Biochemist: The target is a DUF2442 domain-containing protein from Pseudomonadota, possibly just one domain of it, and the binder is an 86-residue minibinder.

Target sequence: MTTSVVEFHPRAESVRFTDEELIVALADGRTVTVPLVWFPRLAAATPQERANHELMGDGEGIHWPELDEDLSVAGLLAGPTS

Starting binder: SEEKIFYVTDKFRGKRYKVKVAYRFDDESDEYIITFIAYEKDGNGNYVPILTAVLRASEEDFEEKLIEYVDLFTRFLGAFIIAADQ

The two are predicted to dock like this:
């Protein structure tokens, strides 16, 4: 099977956290839960710093001003690379 | 090789799935082999594999293709499982 490249832009609607997880609800109805340890700046942050976030680019990105941290929602799905 | 585990709730079935993504570089084909396994809890609380997909990506396209494949696999997970049940 040949997989065609299709440009897509998954969009976050909301972001929340547990002590160990980053939980992102997507506009298309998926909810993705990833380990918080994948993102060291978020893992080291206080709950208040984590809660202070902005959805950017119609939800394609998430920005944390107090941490100067950006995540693309597409990159969230892939997780950290080595 | 690398292995990553995360969870997805899929709107088609409304169920929470455990997803494992593993990849390695295959020297014989000069490609990354990317394996996806979705698991569902059974009635006893055990995660049981219910869907596997194996995809390939060139070394130069690996990061872009990994993102694309994870999105495709998780976005359409419920549809794949329904089709496999038939």
């Amino acid at each position: 099977m040949t997989t065609s490249v299709v440009e897509f832009h998954p969009r976050a609607e909301s972001v929340r956290f547990t002590d160990e997880e980053l939980i992102v609800a997507l506009a298309d109805g998926r909810t993705v839960t990833v380990p918080l340890v994948w993102f060291p700046r978020l893992a080291a942050a206080t709950p208040q710093e984590r809660a202070n976030h902005e959805l950017m680019g119609d939800g394609e990105g998430i920005h944390w001003p107090e941490l100067d941290e950006d995540l693309s929602v597409a990159g969230l799905l892939a997780g950290p690379t080595s | 090789s690398e292995e990553k585990i995360f969870y997805v709730t899929d709107k088609f079935r409304g169920k929470r799935y455990k997803v494992k993504v593993a990849y390695r570089f295959d020297d014989e084909s000069d490609e990354y082999i990317i394996t996806f396994i979705a698991y569902e809890k059974d009635g006893n609380g055990n995660y049981v594999p219910i869907l596997t997909a194996v995809l390939r990506a060139s070394e130069e396209d690996f990061e872009e293709k990994l993102i694309e494949y994870v999105d495709l696999f998780t976005r359409f997970l419920g549809a794949f499982i329904i089709a496999a049940d038939q």

What does the site look like?

Structural biologist: The binder's first strand pairs with the target's strand at T31 and T33, beside target V34 and W38. The binder's helix lies against target A74, L77 and A78 and reaches target R30. All structures and binding effects here are computed, with no experimental measurements behind them.

Biochemist: The starting binder is our baseline. What does Y69→K do in the first round?

Structural biologist: Y69, on the binder's helix, has no lasting contact with the target. Predicted affinity is essentially unchanged, so the baseline stays. Lysine makes no lasting contact either, which probably explains the tolerance.

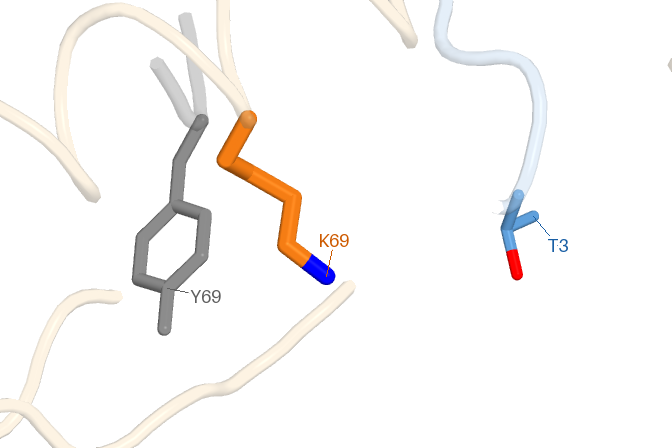
Y69→K near target T3, with the old side chain gray, the new one orange and target residues blue. Throughout, dashed lines are the polar contacts of just the one model drawn; the text counts only contacts that most of the models share.

Biochemist: And E63→M, also on the helix?

Structural biologist: E63 only grazes target T81. There is no clear predicted gain or loss. Methionine rests against T81, apparently to little benefit, and is not kept.

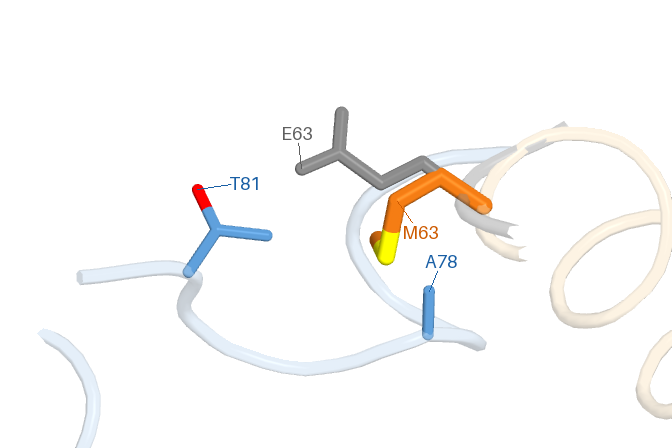
E63→M with target A78 and T81.

Biochemist: What about E2→S?

Structural biologist: E2 sits in a loop and brushes target S82. The variant is an equivalent predicted binder, and the baseline stands. Serine gives up that contact, suggesting it contributes little.

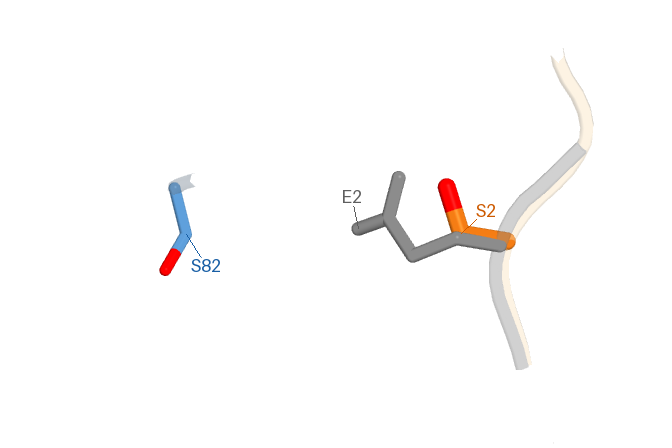
E2→S with target S82.

Biochemist: How does I5→P fare?

Structural biologist: I5, in the first strand, lightly touches target P35 and W38. Predicted affinity decreases sharply, and the complex cannot be placed reliably. Proline lacks a backbone NH and restricts backbone angles, so it may distort the strand that pairs with the target.

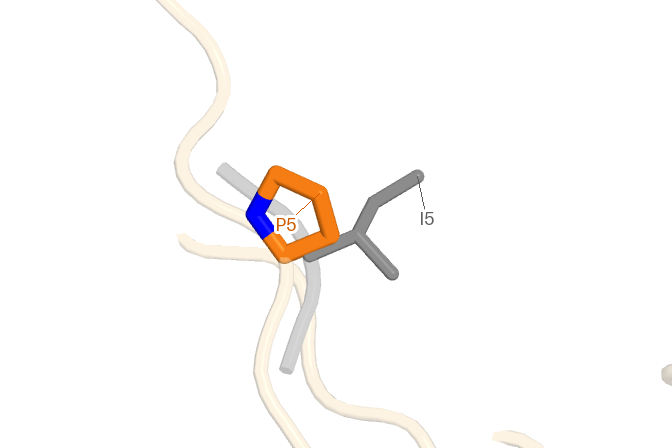
Close-up of I5→P.

Biochemist: What happens with I67→G?

Structural biologist: I67 presses from the helix against target A74 and A78. This is a large predicted loss, with no dependable binding arrangement. Glycine presumably both empties a hydrophobic contact and loosens the helix.

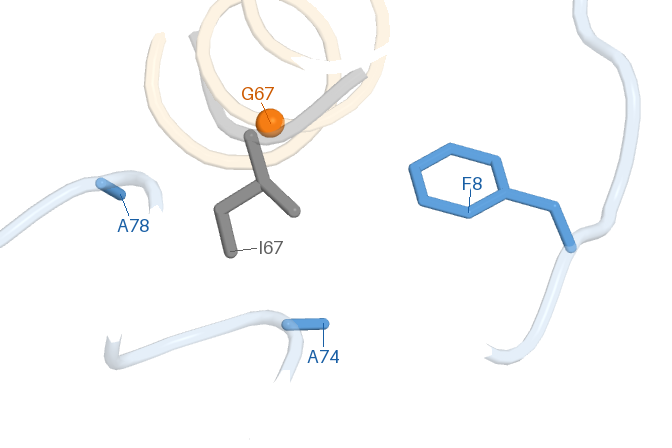
I67→G with target F8, A74 and A78.

Biochemist: And K4→E + I67→K together?

Structural biologist: K4, in the first strand, lies against target W38 and hydrogen-bonds to the backbone of target P80; I67 covers those alanines. The pair makes a far poorer predicted binder, whose position is uncertain. Either reversing the charge near W38 or putting charge on a nonpolar patch could be responsible.

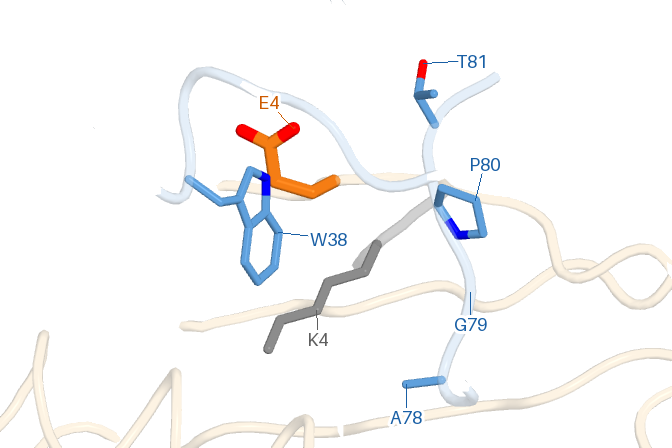
K4→E with target W38, A78, P80 and T81.

Biochemist: What does D10→F do?

Structural biologist: D10, in the first strand, has no persistent target contact. The mutation brings a predicted gain and becomes the baseline. Phenylalanine lies against target R30, plausibly because an aromatic face suits arginine's flat, charged end and aliphatic stem.

The binder also shifts, so the benefit may be distributed. Its V8 reaches R30, while its F6 and Y23 engage target L77. Binder K11 leaves target G29, binder V70 leaves L77, and binder D71 loses a backbone hydrogen bond with R30.

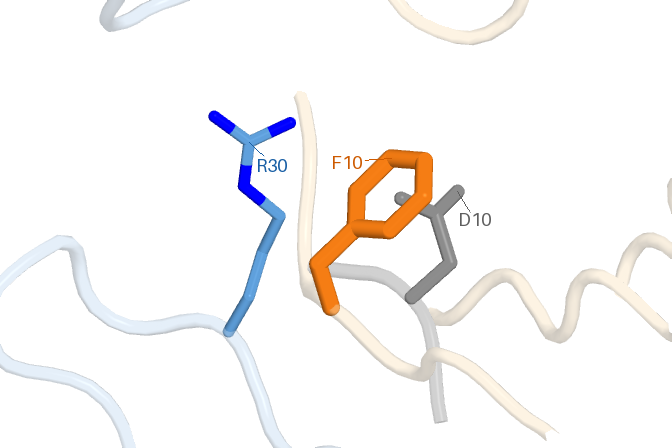
D10→F with target R30.

Biochemist: On that baseline, what about I5→Y?

Structural biologist: I5 still just skims target P35 and W38. Predicted affinity holds about level, so isoleucine stays. Tyrosine settles against P35. Set beside the proline result, this suggests that strand geometry matters more here than side-chain size.

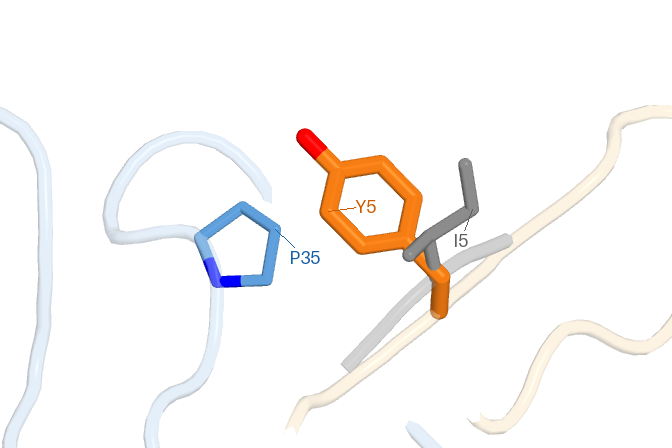
I5→Y with target P35.

Biochemist: And V70→Y?

Structural biologist: Since the shift, this helix valine has no regular contact with the target. Tyrosine causes a steep predicted loss and leaves the docking unresolved. The contacts don't explain it, though there may be no room for a ring.

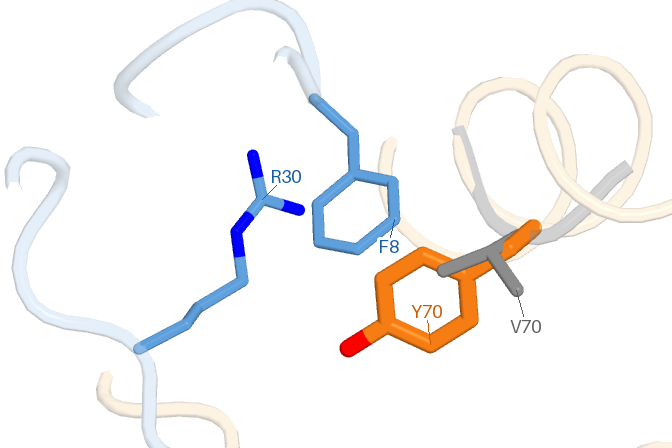
V70→Y with target F8 and R30.

Biochemist: How about T74→S?

Structural biologist: Binder T74 hydrogen-bonds from the helix to target R30. Serine makes a poorer predicted binder. The hydrogen bond survives, so threonine's methyl group may help by filling space or orienting the hydroxyl.

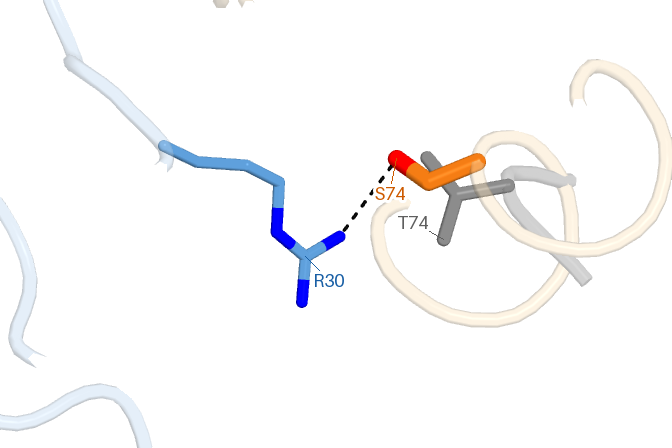
T74→S with target R30.

Biochemist: What comes of Y23→L + D71→Q?

Structural biologist: Y23, in the second strand, hydrogen-bonds to the backbone of target L77 and A78. D71, on the helix, sits against target F8. Predicted affinity falls heavily, and no trustworthy arrangement emerges. Leucine cannot make tyrosine's side-chain hydrogen bonds, and glutamine removes a charge near target R30, but their effects can't be separated.

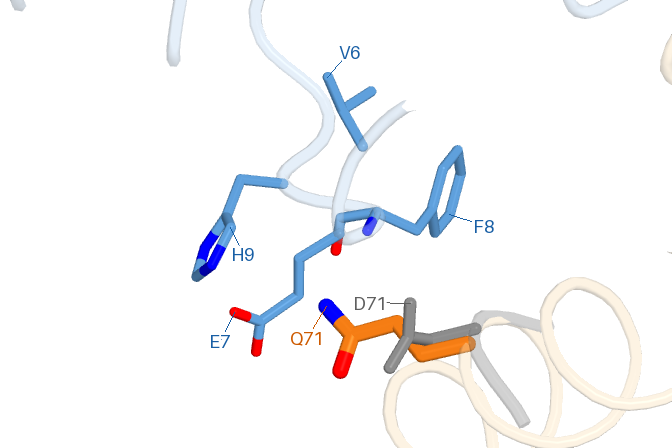
D71→Q with target V6, E7, F8 and H9.

Biochemist: And R75→L?

Structural biologist: R75, on the helix, makes glancing contact with target T3, V6 and E7. The result is a large predicted gain, and it joins F10 in the baseline. Leucine nestles against V6, and binder I67 picks up target V73. A compact hydrophobic side chain probably covers that valine better than a long, charged one.

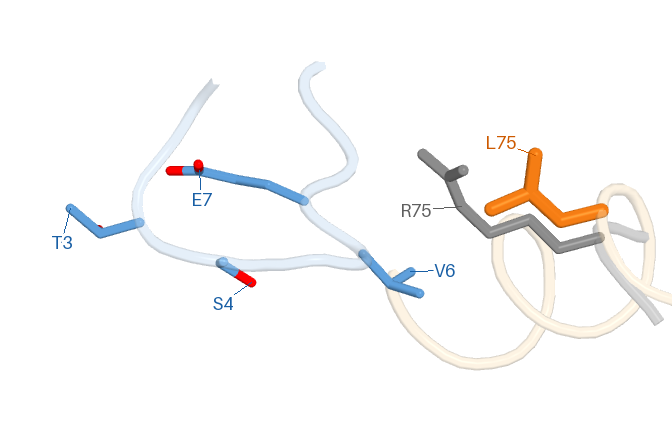
R75→L with target T3, S4, V6 and E7.

Biochemist: What does F6→M do?

Structural biologist: F6 extends from the first strand to target V34, W38 and L77. Predicted affinity decreases. Methionine reaches the same residues, and binder K4 regains its hydrogen bond to target P80. However, binder Y23 loses target W38, and binder I67 loses target P10 and V73. The rigid ring may hold the surrounding interface in place.

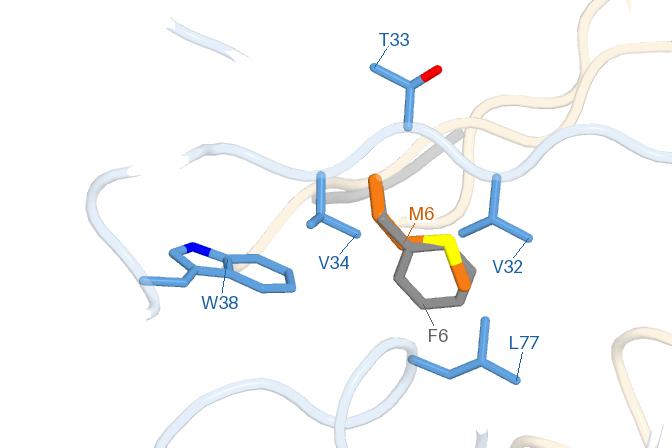
F6→M with target V34, W38 and L77.

Biochemist: How about V8→G + E63→T?

Structural biologist: Binder V8, in the first strand, leans on target R30. E63 now lies against target A74 and A78 and hydrogen-bonds to the backbone of target G75. Together they give a severe predicted loss, with the binder's placement in doubt. Glycine could weaken the strand, and threonine may be too short to replace glutamate; neither is tested alone.

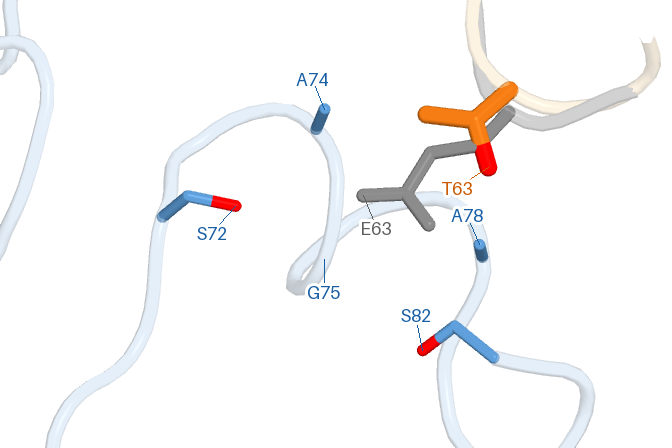
E63→T with target S72, A74, G75 and A78.

Biochemist: And I67→P?

Structural biologist: I67 now touches target P10, V73, A74 and L77. The variant is a much poorer predicted binder. Proline retains only A74, and binder E63 loses target A78. Added contacts from binder K4 and F6 don't compensate. As with glycine, lost hydrophobic bulk and a disturbed helix are the likely causes.

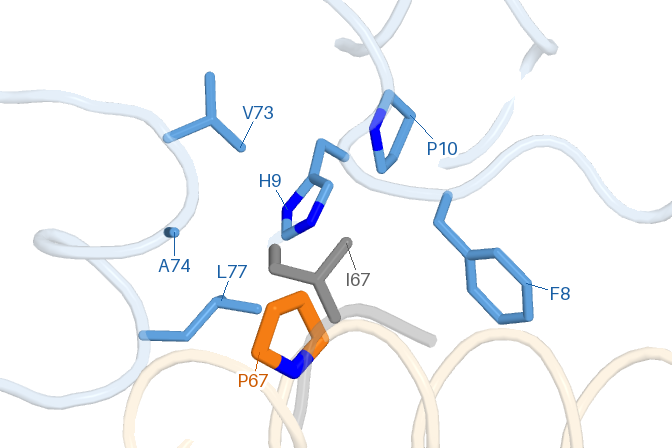
I67→P with target P10, V73, A74 and L77.

Biochemist: What happens with Y23→W + G78→M?

Structural biologist: Y23 lies against target W38 and A78 and hydrogen-bonds to the backbone of target L77 and A78. Binder G78, on the helix, has no stable target contact. Predicted affinity increases, and both mutations enter the baseline.

Tryptophan keeps the L77 bond, drops the A78 bond and extends to target P80 and T81. Methionine meets target T3 and V6. Binder Y32 and F62 also reach T81, and binder L75 reaches target F8, although binder I67 loses target V73. Broader coverage probably helps, but neither mutation can be credited alone.

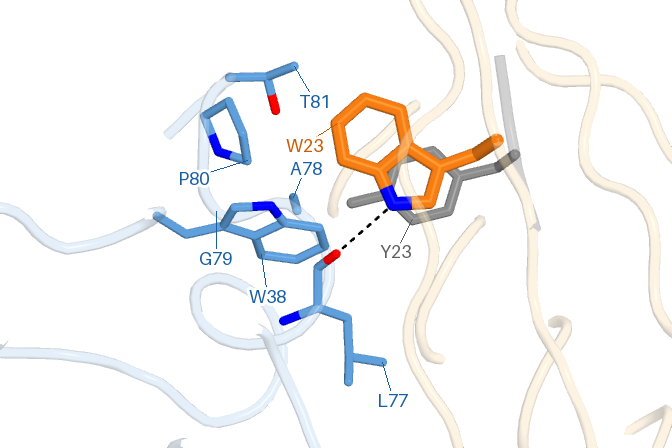
Y23→W with target W38, L77, A78, P80 and T81.

Biochemist: What about F12→A?

Structural biologist: F12, in the first strand, has only a faint contact with target T3. Predicted affinity drops substantially. Alanine doesn't engage the target, and binder W23, F62 and I67 lose target W38, A78 and P10, respectively. The faint contact hardly explains this; the ring may support the binder's own fold.

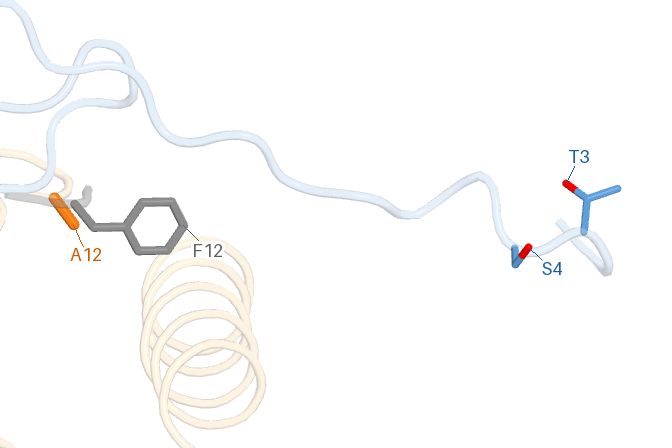
F12→A with target T3 and S4.

Biochemist: And L75→N?

Structural biologist: Binder L75 covers target V6 and F8. Asparagine brings a large predicted loss. It holds neither contact, although binder I67 recovers target V73. Together with the arginine comparison, this suggests the patch prefers a nonpolar partner.

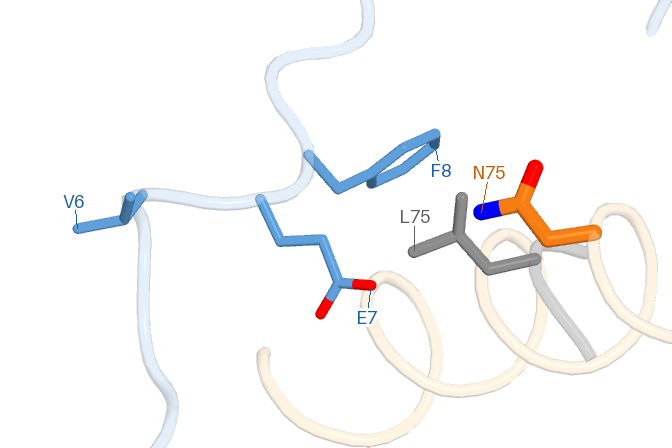
L75→N with target V6, E7 and F8.

Biochemist: How does F6→L fare?

Structural biologist: F6 still sits against target V34, W38 and L77. Leucine makes a far poorer predicted binder. It touches the same residues, but binder W23 loses its hydrogen bond to L77 and its contacts with target A78 and T81. As with methionine, hydrophobicity alone seems insufficient, and the ring's shape probably supports the neighboring contacts.

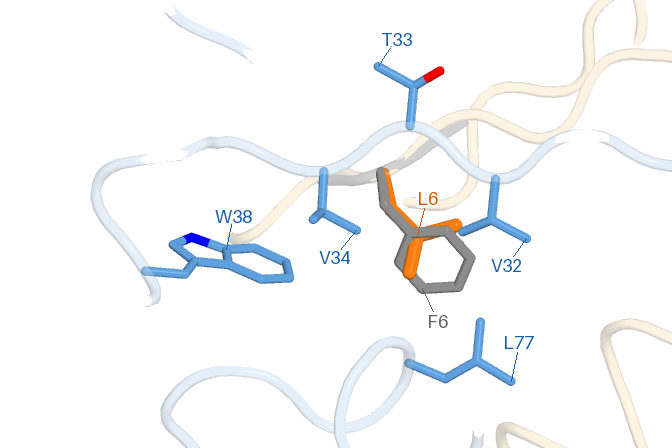
F6→L with target V34, W38 and L77.

Biochemist: Which design comes out best overall?

Structural biologist: The one carrying D10→F + Y23→W + R75→L + G78→M. It is a far better predicted binder than the start, and its interface is modelled with confidence.

Final binder: SEEKIFYVTFKFRGKRYKVKVAWRFDDESDEYIITFIAYEKDGNGNYVPILTAVLRASEEDFEEKLIEYVDLFTLFLMAFIIAADQ

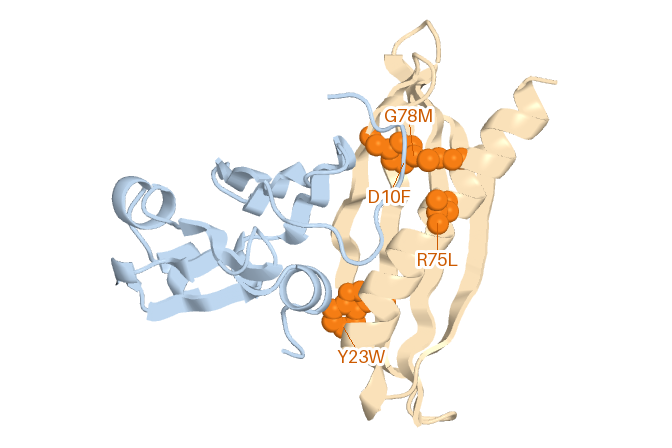
The whole final complex, with the target pale blue, the binder pale orange and side chains that differ from the start as orange spheres.

Biochemist: So what does this target want from a binder?

Structural biologist: The predictions favor an intact strand, with binder Y7 and T9 pairing through their backbones with target T33 and T31, and aromatic side chains nearby. Binder F6 fits against target V34, W38 and L77, and binder F10 against target R30. Binder T74 and D71 give R30 a hydrogen bond and a salt bridge.

On the helix, they favor hydrophobic side chains: I67 against target P10, A74 and L77, and L75 against target V6 and F8. Binder W23, spanning target W38 to T81, and M78, beside target T3 and V6, are supported only as a pair.

They disfavor proline at binder position 5, glycine or proline at 67, methionine or leucine at 6, and a polar or charged residue at 75. They also argue against trimming T74 to serine, or replacing F12 with alanine or V70 with tyrosine, even though F12 and V70 have little or no direct contact with the target.